The target was a PAS domain S-box protein from Pseudomonadota, possibly a single domain of it: SDDAIVSKTLDGIITTWNLSAERLFGYSAAEAVGQPITILIPEDRLDEEPAIIARIKAGERVDHFETIRRRKDGTLIDIS

The starting binder was a nanobody (VHH), numbered sequentially here rather than by an antibody scheme: QLQLQESGPGLVKPSETLSLTCTVSGGYVWYSGFSWSWIRQPPGKGLEWIGHIEGSGSTEYNPSLKNRVTISVDTSKNQFSLKLSSVTAADTAVYYCARGVVNKPRYTSRGQGTLVTVSS

The two are predicted to dock like this:
Amino acid sequence: SDDAIVSKTLDGIITTWNLSAERLFGYSAAEAVGQPITILIPEDRLDEEPAIIARIKAGERVDHFETIRRRKDGTLIDIS
Amino acid sequence: QLQLQESGPGLVKPSETLSLTCTVSGGYVWYSGFSWSWIRQPPGKGLEWIGHIEGSGSTEYNPSLKNRVTISVDTSKNQFSLKLSSVTAADTAVYYCARGVVNKPRYTSRGQGTLVTVSS
Repeated sequence: SDDAIVSKTLDGIITTWNLSAERLFGYSAAEAVGQPITILIPEDRLDEEPAIIARIKAGERVDHFETIRRRKDGTLIDIS
Repeated sequence: QLQLQESGPGLVKPSETLSLTCTVSGGYVWYSGFSWSWIRQPPGKGLEWIGHIEGSGSTEYNPSLKNRVTISVDTSKNQFSLKLSSVTAADTAVYYCARGVVNKPRYTSRGQGTLVTVSS
């Protein structure tokens, strides 16, 4: 499958990054792993991720949501 | 909405430790993508970076101050703090706390600042 797979710590540090993620976002695994997820987040959406994590930590179920991410070249992509 | 508020004594005696706290509302000091900085502006002078702490706990300090500076985070109170030891009149300044994004040069938000005067 061509699905991009990105995982991160609860604190937001990227831990896995497959080849589909590299094609989608433009960063190699060597560039992305160990970096904060904020390298993919537009400046006006920086608080989305930590707010979602805080809700999960409080026991809230967070279902599907849609957001916008930024590739290495600066272009924006929609993610669900 | 993200807000940063400095607090602490406005008057500190020479040779003592200056201690300030930044209370963060609408944001999360533990998030590793953010950095939390202290900066200051002495009267009639420009801004001077003191140091920062990242949500991970990693710190970096201005080399000219690093022997006297400790920056720490209290995640339970959503606060970060500055301790500057052995102060002199040269440490009189308006002190600001600020949020940045790790590996980016600009602050995304800054507090209103608090004047600390070092005087006997």

The site centred on a helical stretch of the target, where nonpolar L46, P50, A51, I53 and A54 lay among acidic D47 and E49, with D11, P36, T38 and E43 nearby. The binder's CDR1 set Y28, W30, Y31 and F34 around target P50, while R99 and R106 in CDR3 formed salt bridges with target D47 and E43, respectively. All structures and binding effects described here were computed, and would need experiments to confirm them.

Mutating Y to W at position 31 greatly weakened predicted binding. In the starting design, this CDR1 tyrosine lay against target D11, T38, E49 and P50. The variant could not be placed reliably, so it was only a guess that the larger ring fitted poorly in the loop as it then stood.

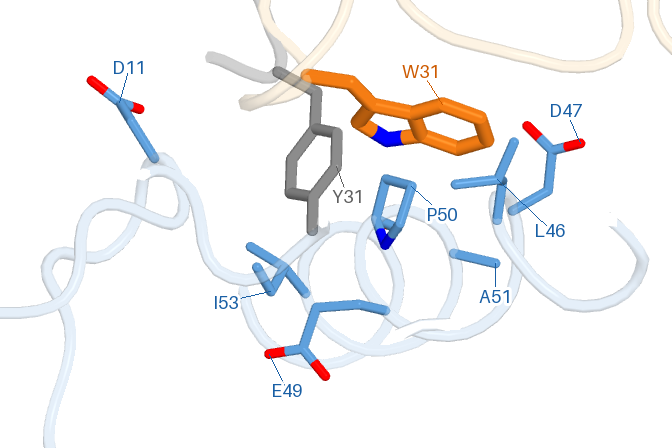
Y to W at position 31 is overlaid on the earlier pose, with the old side chain gray, the new one orange and target residues, including D11, E49 and P50, blue. In every panel, a dashed line is a polar contact in that particular model; the discussion ignores those that don't recur across predictions.

F to T at position 34, applied to the starting design, yielded a much looser binder in the prediction. The CDR1 phenylalanine had covered target L46 and P50, and no dependable pose emerged without it. A small, polar threonine was probably poor cover for that nonpolar patch.

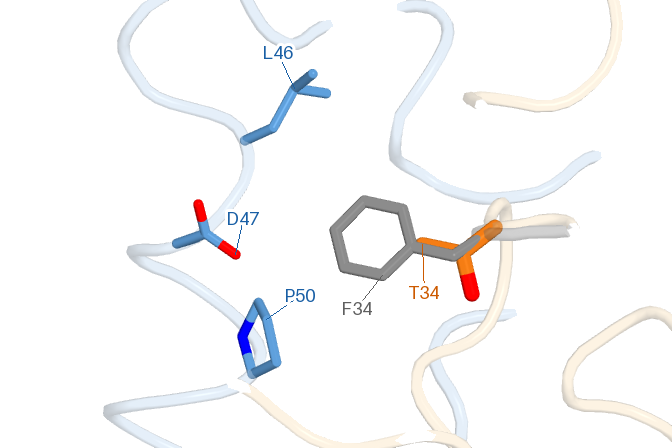
F to T at position 34 is overlaid on the earlier pose beside target L46, D47 and P50.

With W to N at position 30, G to S at position 33 and V to W at position 101, the modelled hold was far looser than that of the running best, still the starting design. Binder W30 had rested on target P50 and I53, and binder V101 on target L46, while the glycine made little contact. The new pose was uncertain, and no single mutation could be blamed.

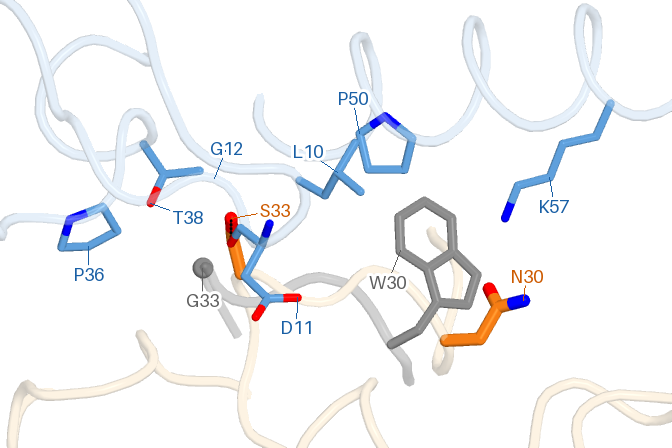
W to N at position 30 and G to S at position 33 appear with target D11, P36, T38 and P50.

Predicted binding by the variant with F to L at position 34, V to I at position 101 and K to E at position 104 resembled that of the running best. Both new aliphatic residues still met target L46, though the leucine missed P50. The glutamate removed a positive charge near target R70, but binder S32 lost its backbone-to-backbone hydrogen bond with target D11. Gains and losses may have cancelled, and the mutations were not kept.

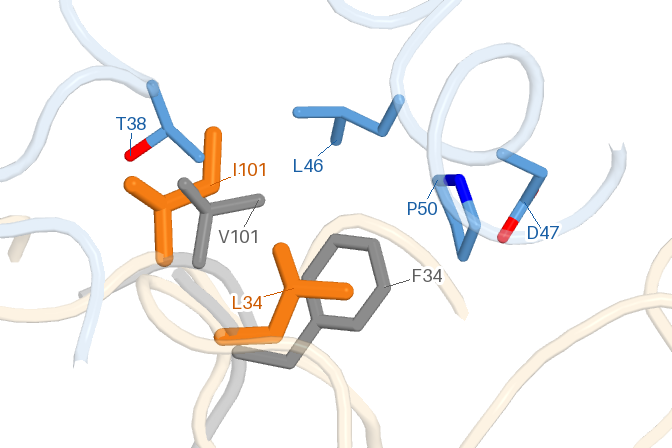
F to L at position 34 and V to I at position 101 appear with target T38, L46 and P50.

When W to F at position 30, G to L at position 33 and G to S at position 100 went in, computed affinity rose sharply. Binder F30 kept target P50 and I53 and added A54. Where glycine had only grazed the surface, binder L33 settled against target G12, P36 and T38, plausibly filling unused space. Binder S100 made no lasting contact, and binder Y31 left target D11 and T38 while gaining a hydrogen bond to E49. The three mutations, whose effects could not be separated, were carried forward as the running best.

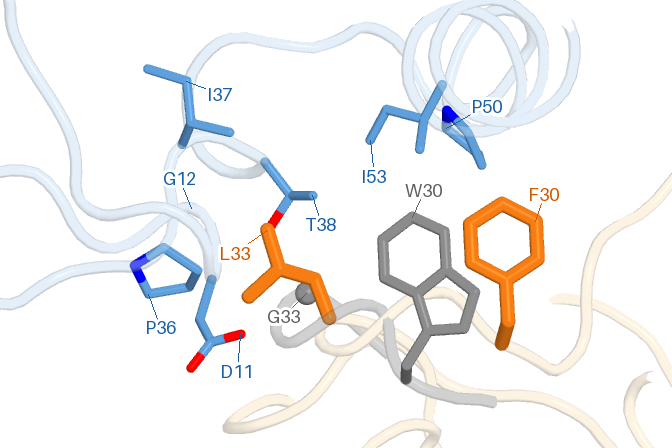
W to F at position 30 and G to L at position 33 appear with target G12, P36, T38, P50 and I53.

It seemed that F to Y at position 30, Y to F at position 31 and R to K at position 106 left predicted affinity much lower. Position 31 lost the hydroxyl available to target E49, position 30 gained one beside a nonpolar patch, and the binder's partner for target E43 was shortened. Without a trustworthy pose, each remained a possible cause.

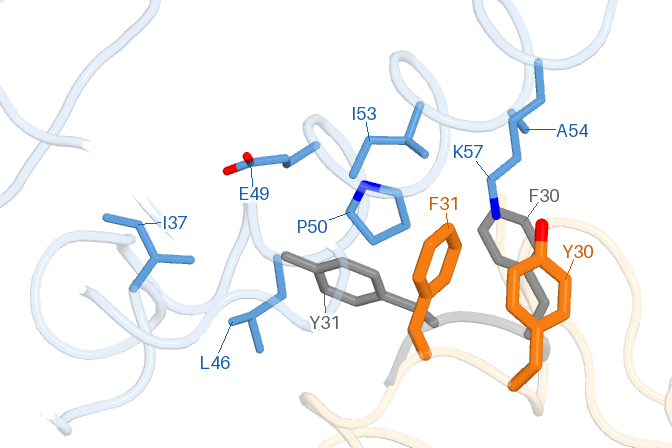
F to Y at position 30 and Y to F at position 31 appear with target E49, P50, I53 and A54.

In CDR3, R to V at position 99, V to L at position 102 and T to H at position 108 severely weakened modelled binding. The complex was poorly defined, but valine could not have kept the arginine's salt bridge to target D47. That loss was a plausible cause, although the threonine's contact with target E43 may also have mattered.

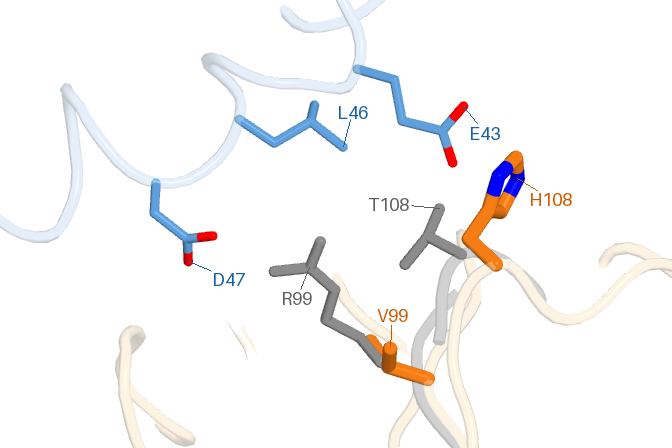
R to V at position 99 and T to H at position 108 are overlaid on the earlier pose near target E43, L46 and D47.

Y to R at position 31 yielded what was predicted to be a far looser binder, with no settled placement. The tyrosine had hydrogen-bonded to target E49 and leaned on P50 and I53. Despite the nearby acid, a flexible positive side chain apparently could not replace that ring.

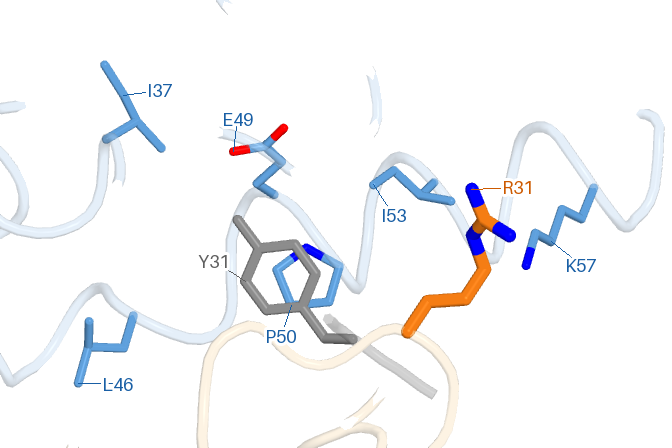
Y to R at position 31 is overlaid on the earlier pose near target E49, P50 and I53.

Judged against the running best, the variant with G to N at position 27, S to H at position 32 and L to F at position 33 had a much looser computed hold. Binder S32 had hydrogen-bonded to the backbone of target D11, and binder L33 had fitted against target G12, P36 and T38. Larger residues may have crowded this corner, but no reliable structure showed it.

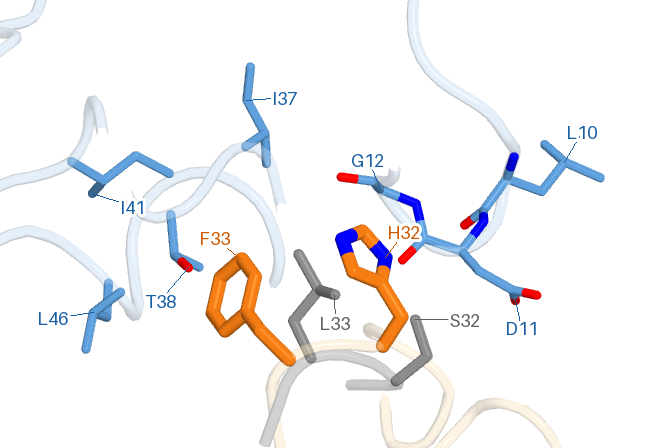
S to H at position 32 and L to F at position 33 appear with target D11, G12 and T38.

With Y to F at position 31, L to T at position 33 and R to K at position 99, predicted binding trailed far behind the running best. The mutations altered the binder's partners for target E49, the P36 and T38 patch, and D47 all at once. The variant found no clear pose, leaving each one's share unknown.

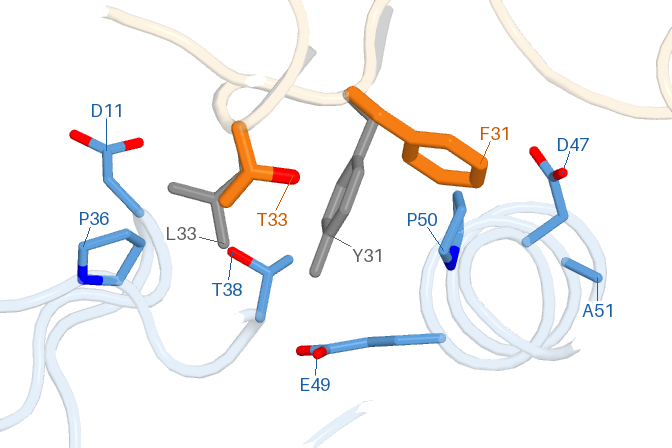
Y to F at position 31 and L to T at position 33 are overlaid on the earlier pose near target P36, T38, E49 and P50.

When Y to F at position 31 went in alone, expected affinity fell steeply. Only the hydroxyl was removed, the group suited to the hydrogen bond with target E49, yet the binder no longer docked convincingly. A bare phenyl ring seemed to offer too little here, whether in polarity or reach.

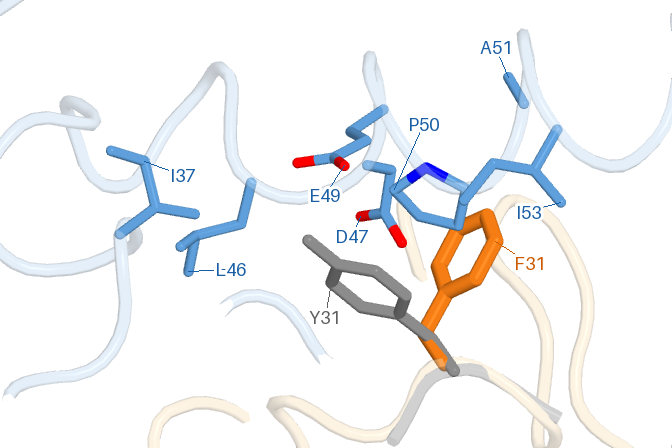
Y to F at position 31 is overlaid on the earlier pose beside target E49, P50 and I53.

Y to W at position 31, now applied to the running best, appeared to leave modelled affinity higher. The tryptophan gave up the hydrogen bond to target E49 and the contact with I53, but spread across I37, T38, E49 and P50. Binder S32 also gained a hydrogen bond to target D11. This variant became the running best. The same mutation had fared very badly in the starting design, so its value evidently depended on one or more of the changes at positions 30, 33 and 100.

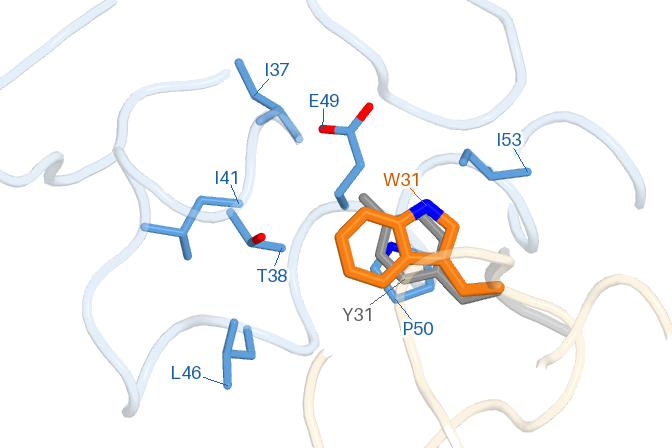
Y to W at position 31 appears with target I37, T38, E49 and P50.

Y to G at position 28, F to Y at position 30 and W to F at position 31 greatly weakened computed binding. All three original rings had touched target P50, with binder Y28 also covering target A51 and A54. Deleting one ring and altering the others probably broke up this cluster, though the resulting pose was too uncertain to tell.

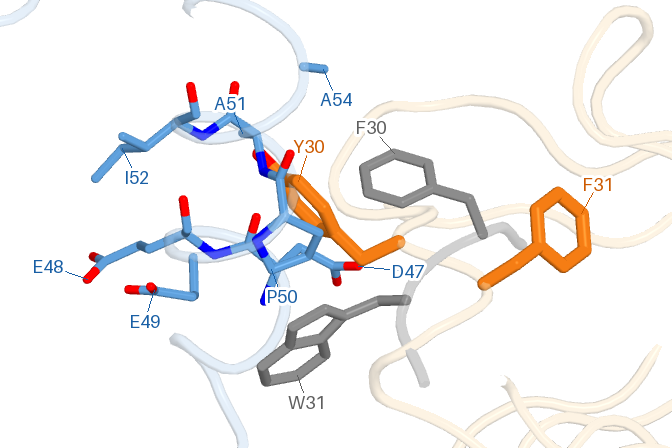
F to Y at position 30 and W to F at position 31 are overlaid on the earlier pose near target E49, P50 and A54.

S to D at position 32, L to N at position 33 and N to F at position 103 yielded a far looser binder in the prediction, with no credible placement. Aspartate may have been repelled by target D11, to which the serine had hydrogen-bonded, and polar asparagine was perhaps a poor substitute for the leucine's packing. Binder N103 had only brushed target P36.

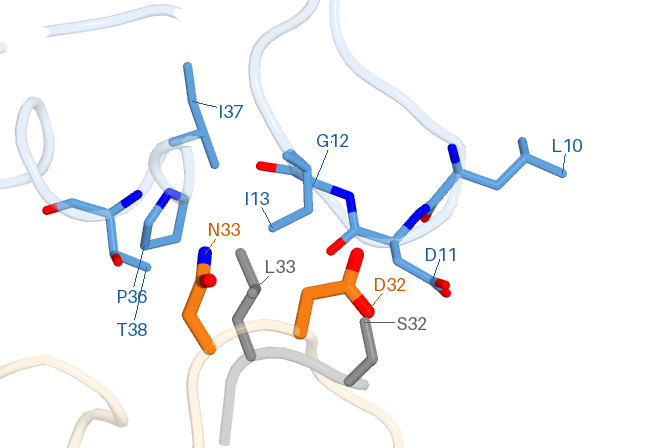
S to D at position 32 and L to N at position 33 are overlaid on the earlier pose near target D11, G12, P36 and T38.

After L to G at position 33, F to L at position 34 and S to K at position 100, the modelled hold was looser than that of the running best. Binder G33 scarcely reached target P36 and T38, binder L34 kept only target L46, and the lysine found no stable partner. Binder W31 shifted from target T38 to D11, G12 and I53. Losing the leucine at position 33 was a likely contributor, but was not tested alone.

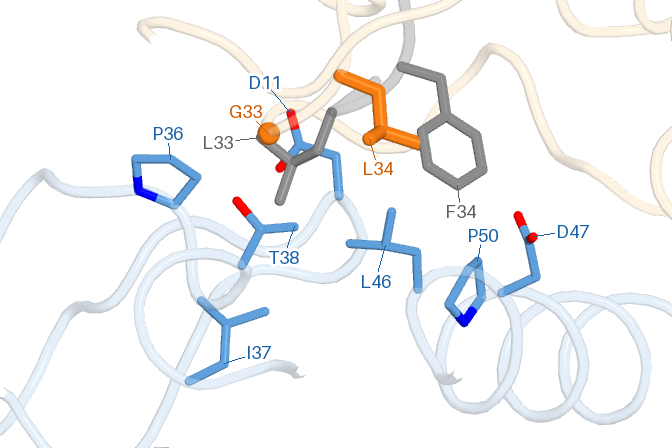
L to G at position 33 and F to L at position 34 appear with target P36, T38 and L46.

Predicted binding by the variant with F to L at position 34, S to N at position 58 and E to D at position 60 surpassed that of the running best, and all three mutations were kept. Binder L34 retained target L46 but not D47, and neither CDR2 residue, 58 or 60, engaged the target consistently. Binder S32 also lost some contact with target D11, so the contacts did not explain the gain.

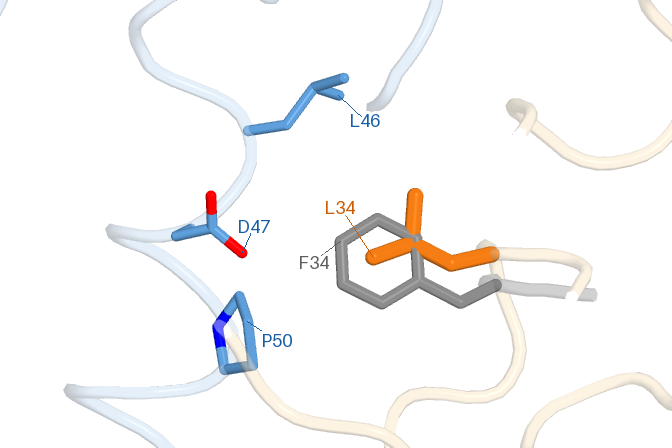
F to L at position 34 appears with target L46, D47 and P50.

When W to F at position 31, R to L at position 99 and T to N at position 108 went in, computed affinity dropped heavily. The ring against target T38, E49 and P50 shrank, the charge paired with target D47 vanished, and the residue touching target E43 changed. No dependable pose remained to distinguish these effects.

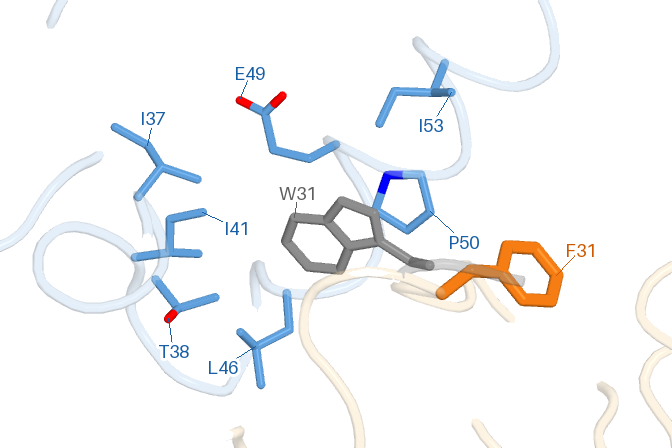
W to F at position 31 is overlaid on the earlier pose near target T38, E49 and P50.

The best design overall differed from the start by F30, W31, L33, L34, N58, D60 and S100. It was predicted to bind far better than the starting nanobody, with moderate confidence in its interface.

Its sequence was: QLQLQESGPGLVKPSETLSLTCTVSGGYVFWSLLSWSWIRQPPGKGLEWIGHIEGSGNTDYNPSLKNRVTISVDTSKNQFSLKLSSVTAADTAVYYCARSVVNKPRYTSRGQGTLVTVSS

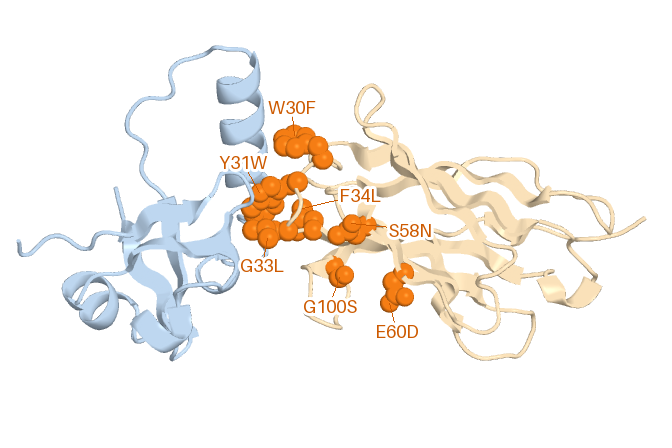
The whole final complex shows the target in pale blue, the binder in pale orange and the side chains that differ from the start as orange spheres.

For this target, the predictions favored an aromatic CDR1 cluster around target P50, made of binder Y28, F30 and W31. Position 31 did best with tryptophan once F30, L33 and S100 were present, and with tyrosine before that. Beside the cluster, the favored binder had a small hydrogen-bonding serine at position 32 facing target D11, leucine at position 33 over target G12, P36 and T38, and leucine or phenylalanine at position 34 on target L46. In CDR3, it kept an aliphatic residue at position 101 and arginines at positions 99 and 106, paired with target D47 and E43.

The predictions argued most directly against phenylalanine or arginine at binder position 31 and threonine at position 34, each tested alone. They also disfavored tyrosine at position 30 and replacing binder Y28, S32, L33, R99, R106 or T108, although that evidence came only from combined mutations.